# Reading the interface between a minibinder and UreD

The target is the urease accessory protein UreD from Cohnella: MRPRSDRDGTASPIFARPDNGPTAAAAATKPPPSGSAVLAELRAAATMSGGRPALAERYHTAPLKIAKTFDLDDTPVPALGVVQMDVSPGLLDGDRYRFDWRLDPGARVYATNQAYTRVHPCPDAAATVEQRFRLGADAVLEWMPEPVMLYRDANYICDTEIELARNAVCIVSEVFCPGRISRGECFDFASYDTRMRVTYEGELVHYQRQRWQPEFMPLTSPGCFGDYTHVGTLGAFGDRIGQKTADAVHDALEAAMPGETNVVWSVAATARFGLVVMAAGRRGWELQRLLLAAWDALRLILWGAAPRRLLKEAWMNE

The starting design is a minibinder of 64 residues: MVKIELNFEDLQKDEDGNQLPDGFDAYSFMALFEAVKIMNERGETDGKKFLKLYYKLRKEYIEQ

The predicted pose of the binder on its target:
Amino acid sequence: MRPRSDRDGTASPIFARPDNGPTAAAAATKPPPSGSAVLAELRAAATMSGGRPALAERYHTAPLKIAKTFDLDDTPVPALGVVQMDVSPGLLDGDRYRFDWRLDPGARVYATNQAYTRVHPCPDAAATVEQRFRLGADAVLEWMPEPVMLYRDANYICDTEIELARNAVCIVSEVFCPGRISRGECFDFASYDTRMRVTYEGELVHYQRQRWQPEFMPLTSPGCFGDYTHVGTLGAFGDRIGQKTADAVHDALEAAMPGETNVVWSVAATARFGLVVMAAGRRGWELQRLLLAAWDALRLILWGAAPRRLLKEAWMNE
Amino acid sequence: MVKIELNFEDLQKDEDGNQLPDGFDAYSFMALFEAVKIMNERGETDGKKFLKLYYKLRKEYIEQ
């Protein structure tokens, strides 16, 4: 047990990081990585070529990589499928990963990653992820990653910026795992701090923060979120998304999950151009299943499209 | 699940309308899912009643 800031008397990422409100600048000041920490970057750009999306830029440093790309013929909407990889065991003390995606007008991308994002103990400095998604007019990003799992003493910061031009749509999800439950590890991490900002044509339209510090919150007693241990969220943003969309997603989830008792969920519209699906359960796969159902519903509602041919099923079977 | 019309921004504020510094924090998650559970058990769909219950539960979690 090592609360980072209290133990060594120096400012730590958890306690030195300024609070940001909805109107604050997107980039929060982060401490530099420790001397042995990994600093990694992935930059990618997708463009339309011959009526199909293709990578126009592909750059990454170890341990990050684009493992594979696929042409996805989800008629009527062709897309580029992308699998990102971290070939290391996950984020270690002070590691810093930066992802930068640009989608040219009309480009469509489905992106995911190969495996759980695992955050290891962080005795000296937070492990950080910075993600930037810049979508040109009519571009679509569907980002459906594997779960994030926080080990004992993990200190995780994730900042996401999504920039939407006219008619662009971004769908993003996250499944949170509070530790290695089978080893008796649950809510033993030091800090989980995520922020997401969405702009539309340069104006802020959505801000979301989740900051949890189990040591300083009574929920670390034997009840983890009451009866639940795992949390899932999905956000969908675009200038045609609002309360009617949220209502339709709710109806679709209720139809897809009749009699479901292991997962609690809710759908809320944002003030402008978005919705958030929130869920809690006892197992990661239950939340993944629910968020995939929400994703299927959104594809049908927004584009009349069939469920995505699932790269995740291929991975789960391997 | 009962369908309740909610604005997500209300879930990141306290009952006086102030922005929560940690946003949709752990107390918010605890309150949200307990409120959804209670509203489902009651068959209640009114969004005003939901928010009142949510803020009450959140305050109770903080004060314990």

The site on UreD combines strands, including the stretches V205 to W212 and V264 to A269, with neighboring loops and a helix bearing Q243, D247, H250 and D251. The binder's N-terminal loop runs beside that helix, while its helix 1, central loop and helix 2 lie over the strands and loops.

All structures and outcomes here come from computational prediction, not measurement, and real binding may differ. Each round tests one substitution against the baseline, the best design so far.

## The central loop and helix 2

Q: In round 1, what follows from changing P to I at position 21, in the binder's central loop?

A: Predicted affinity decreases sharply, and the starting design remains the baseline. The backbone of P21 hydrogen bonds to target R209, whereas the I21 variant cannot be placed reliably on the target. Proline restricts backbone rotation, so it may hold this loop in a shape suited to binding.

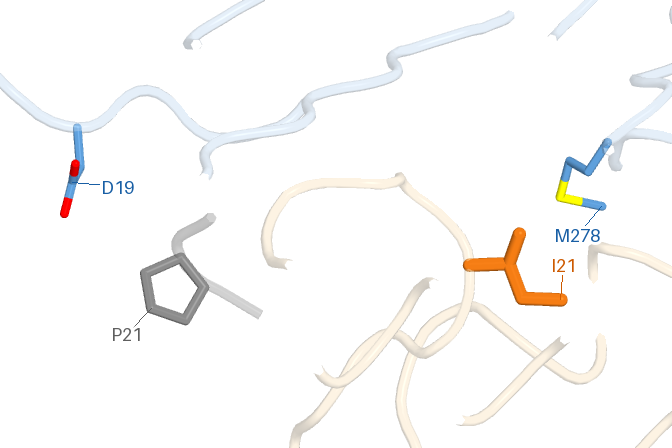
P to I at position 21 is overlaid on the baseline pose, with the old side chain gray, the new one orange, and target D19 and M278 blue. Here and below, any dashes link polar atoms that lie close in one sampled model; a bond that most other predictions lack is treated as absent in the text.

Q: Round 2 changes F to M at position 29, in helix 2. How does the design fare?

A: It is expected to be a stronger binder, and M29 joins the baseline. F29 rests against target Q210, W212, F225 and V231, and methionine keeps all of these but Q210. Its flexible side chain may fit this largely hydrophobic patch more easily than a rigid ring. Elsewhere, binder A26 gains contact with target L219, and binder P21 gains a backbone hydrogen bond to target N20.

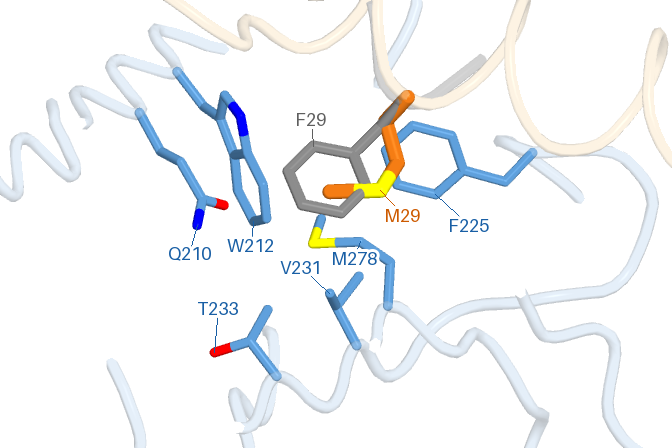
F to M at position 29 is shown among target Q210, W212, F225 and V231.

## The N-terminal loop

Q: What is the effect of N to I at position 7, just before helix 1, in round 3?

A: The calculation strongly disfavors it, so N7 stays. The asparagine only grazes target A269, T270 and A271, yet with isoleucine no dependable bound structure emerges. Such light contacts do not explain the loss; perhaps a branched, nonpolar residue disturbs the turn into helix 1.

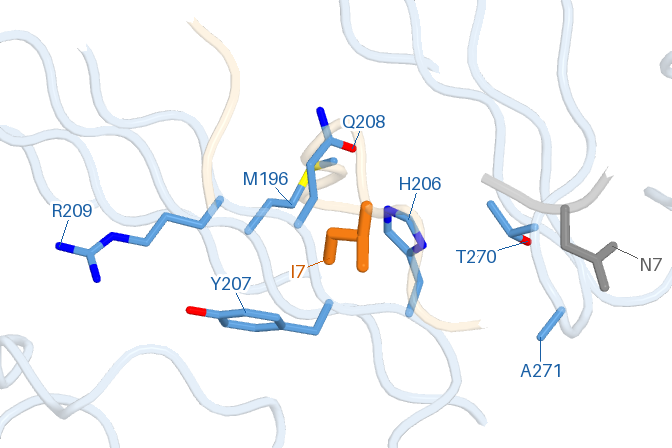
N to I at position 7 is overlaid on the baseline pose, near target H206, Q208, T270 and A271.

Q: Round 4 changes K to H at position 3. What happens?

A: Predicted affinity decreases, and the baseline keeps K3. Lysine lies along target D247 and H250 and forms a salt bridge with target D251. Histidine still touches D247 and H250 and adds a hydrogen bond to D247, but the salt bridge is gone. A shorter, mostly neutral side chain probably suits this acidic helix less well.

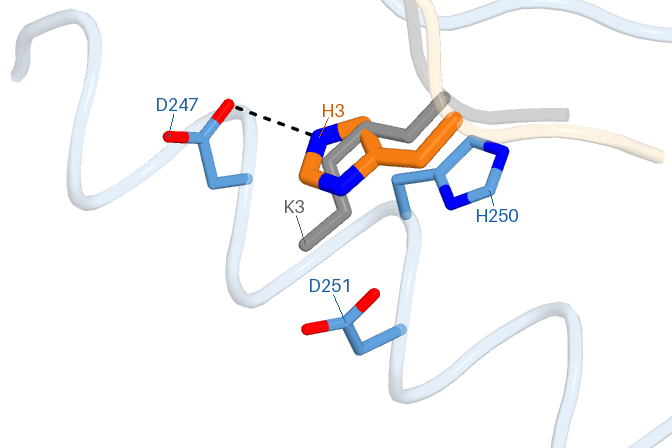
K to H at position 3 appears beside target D247, H250 and D251.

Q: How does the charge reversal of round 5, E to K at position 5, compare?

A: Expected affinity is about the same, and E5 is retained. Both side chains contact target Q243, and lysine adds a salt bridge to target D247. The new ion pair may barely repay the cost of shedding water and ordering a long side chain.

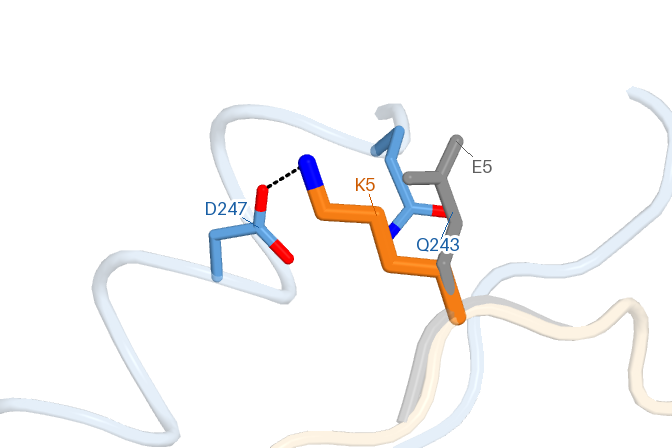
E to K at position 5 is shown with target Q243 and D247.

## The central loop and helix 1

Q: In round 6, what does Q to N at position 19 do in the central loop?

A: The calculation has no clear preference, so the baseline stands. Binder Q19 only brushes target N20, and the shorter asparagine has no lasting contact with the target. The backbone hydrogen bond from binder P21 to target N20 also disappears, apparently at little cost.

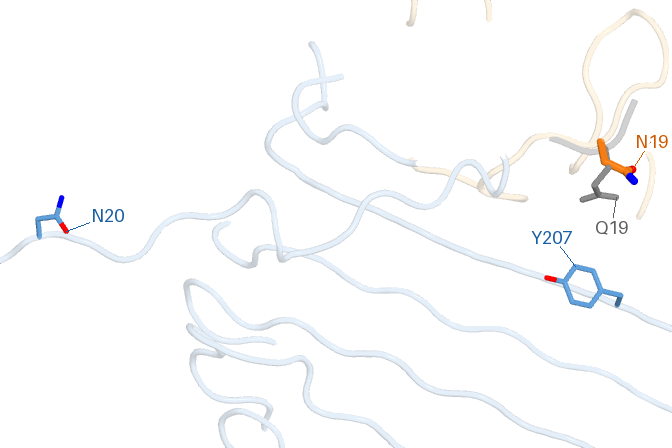
Q to N at position 19 is drawn with target N20 and Y207.

Q: Round 7 changes the next residue, L to M at position 20. What is the result?

A: This substitution is expected to reduce affinity and is not kept. The backbone of binder L20 hydrogen bonds to target N20, while methionine makes no persistent target contact. Binder P21 also loses its bond to N20, but that was tolerated in round 6. Leucine's branched shape may help position its own backbone against the target.

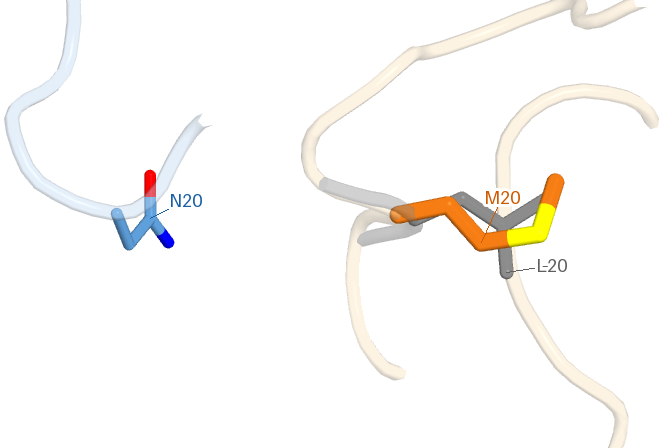
L to M at position 20 appears next to target N20.

Q: What comes of E to Q at position 9, in helix 1, in round 8?

A: Predicted affinity is essentially unchanged, and E9 remains. Either residue hydrogen bonds to target H206 and the backbone of target A271, and sits against target T270 and A271. The similarly sized amide reproduces the acid's contacts, suggesting that the negative charge is dispensable.

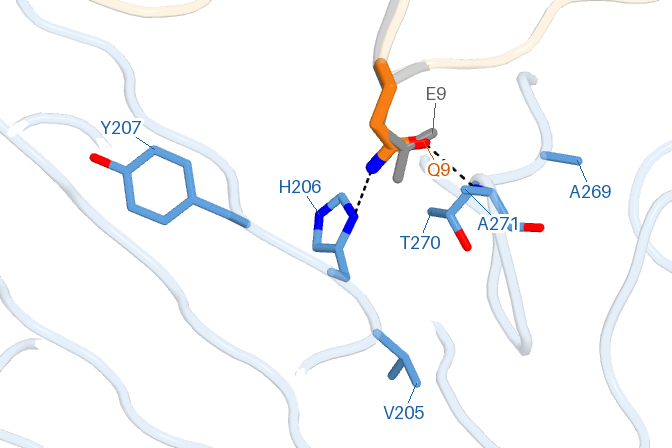
E to Q at position 9 is shown with target H206, T270 and A271.

## Binder loops against the target's strands and helix

Q: Round 9 changes L to F at position 6, in the N-terminal loop. How does it compare?

A: The calculation favors it, and F6 is carried forward alongside M29. Leucine and phenylalanine both lean on target A268. A broad ring may cover the strand surface around this small alanine more fully, although the substitution brings no new contact partner to confirm that reading.

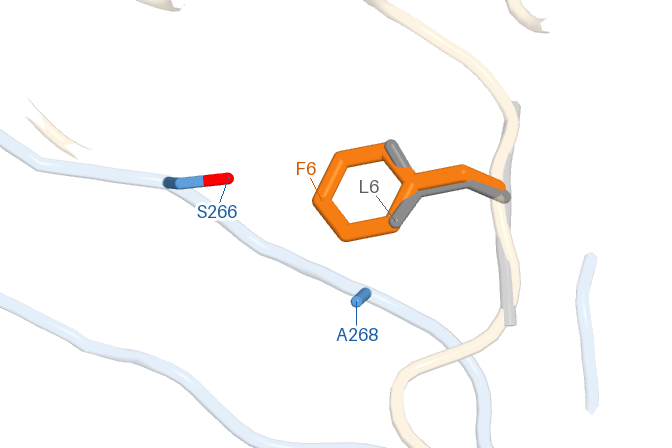
L to F at position 6 is drawn beside target S266 and A268.

Q: In round 10, how does the design respond to K to Y at position 3?

A: It is expected to be a much weaker binder, so K3 stays. Tyrosine remains against target D247 and H250 and makes hydrogen bonds to target Q243 and D247, but lacks lysine's salt bridge to target D251. The added hydrogen bonds seem unable to replace that charge pairing.

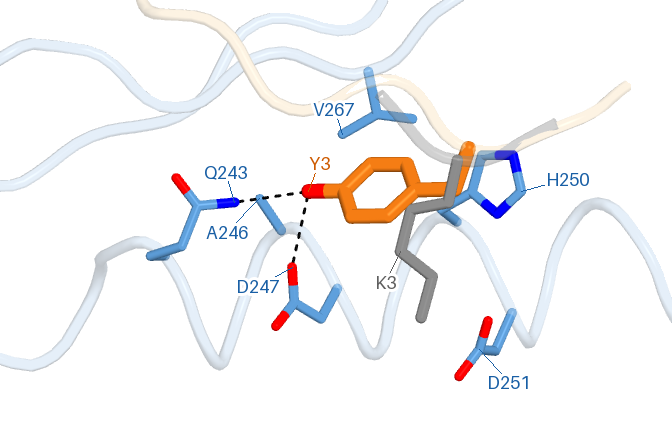
K to Y at position 3 is shown among target Q243, D247, H250 and D251.

Q: What about K to F at position 3, in round 11?

A: Predicted affinity decreases steeply, leaving the baseline as it is. Phenylalanine touches target D247 and H250 but cannot form the salt bridge to D251, and binder M1 loses its backbone hydrogen bond to target H250. H, Y and F all give up the same salt bridge, making it the likely common cause. The larger rings may carry a further penalty for their bulk.

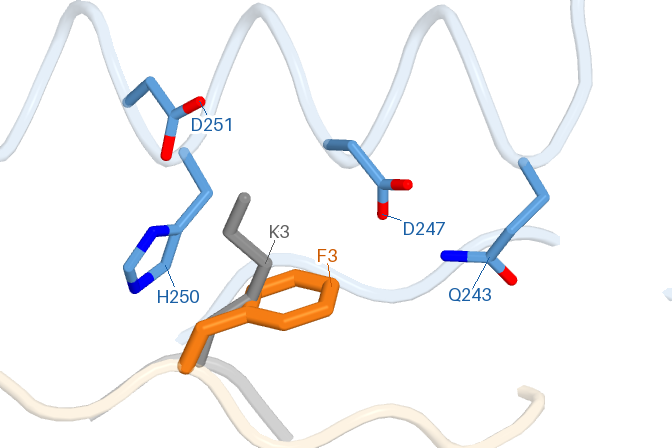
K to F at position 3 appears with target Q243, D247, H250 and D251.

Q: Round 12 changes F to L at position 24, in the central loop. What follows?

A: Predicted affinity increases, and L24 enters the baseline. Like F24, it makes a backbone-to-backbone hydrogen bond with target R209 and contacts target Q210. It gives up contact with target M278 but gains a backbone hydrogen bond to target W212, while binder F8 picks up contact with target T270. The smaller side chain may let the loop settle more closely along the strand.

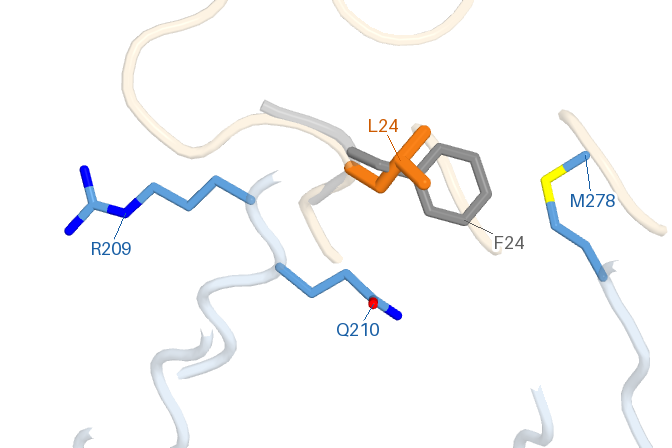
F to L at position 24 is drawn with target R209, Q210 and M278.

Q: In round 13, what does F to Y at position 6 change?

A: Modelled affinity stays about level, so F6 is kept. Tyrosine preserves the contact with target A268 and adds a hydrogen bond to target S266. Meanwhile, target M278 gains contact with binder L24 and M29 and loses binder L11. The new hydrogen bond may simply replace one made with water.

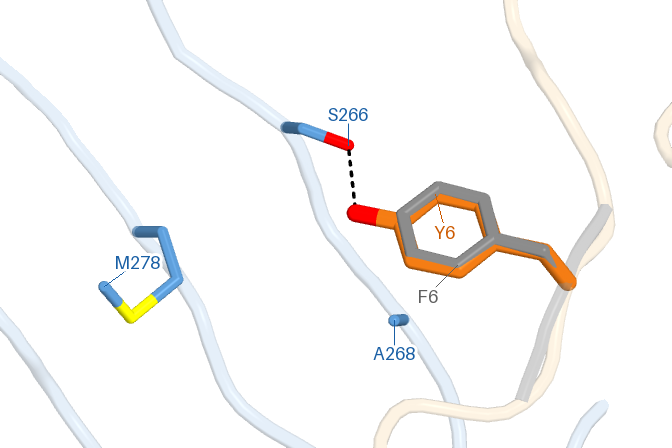
F to Y at position 6 is shown near target S266, A268 and M278.

Q: How does E to I at position 5, in the N-terminal loop, fare in round 14?

A: It is expected neither to enhance nor to reduce affinity appreciably, and E5 stays. Glutamate rests against target Q243, whereas isoleucine only skims Q243 and D247. Contacts around target M278 shift as in round 13. Since acidic, basic and nonpolar residues perform alike, position 5 probably contributes little.

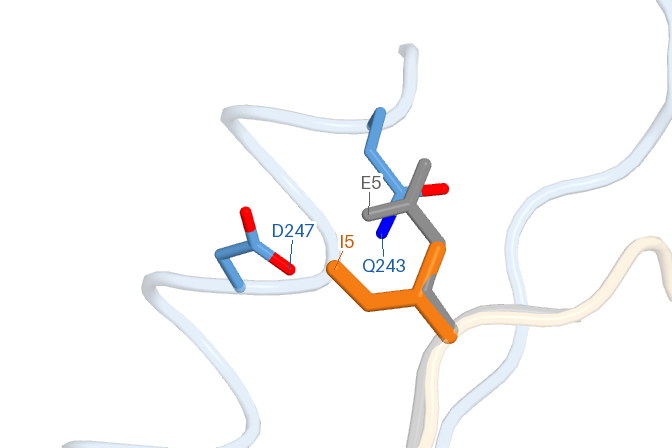
E to I at position 5 appears beside target Q243 and D247.

## The interface as a whole

The best design combines F to M at position 29, L to F at position 6 and F to L at position 24. It is expected to be a much stronger binder than the starting design, and its interface is predicted with confidence.

Its sequence is: MVKIEFNFEDLQKDEDGNQLPDGLDAYSMMALFEAVKIMNERGETDGKKFLKLYYKLRKEYIEQ

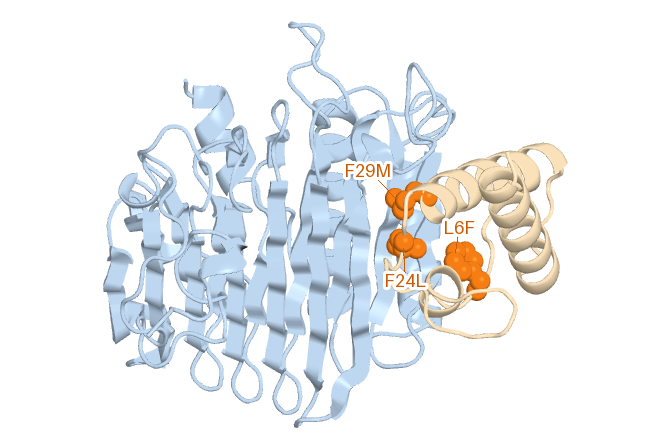
The whole final complex shows the target in pale blue and the binder in pale orange, with side chains that differ from the start as orange spheres.

The predictions favor a hydrophobic center edged by polar contacts. Binder F8, L11, L32 and F33 gather around target M278, and binder F33 and V36 cover target V264. Binder Q12 hydrogen bonds to the backbone of target Y207 and R209, and binder D22 forms a salt bridge with target R211. These binder positions are not varied, so their importance is inferred from the modelled structure alone.

Among the tested binder positions, the calculation favors lysine at 3, within reach of target D251, and an aromatic ring at 6, over target A268. It prefers leucine to phenylalanine at 24, along the strand bearing target R209, and methionine to phenylalanine at 29, against target W212, F225 and V231. Position 5 accepts varied chemistry, and positions 9 and 19 tolerate conservative substitutions. The predictions argue against ring side chains at 3, methionine at 20, and isoleucine in place of N7 or P21, where the original residues may shape the binder's loops to fit the target.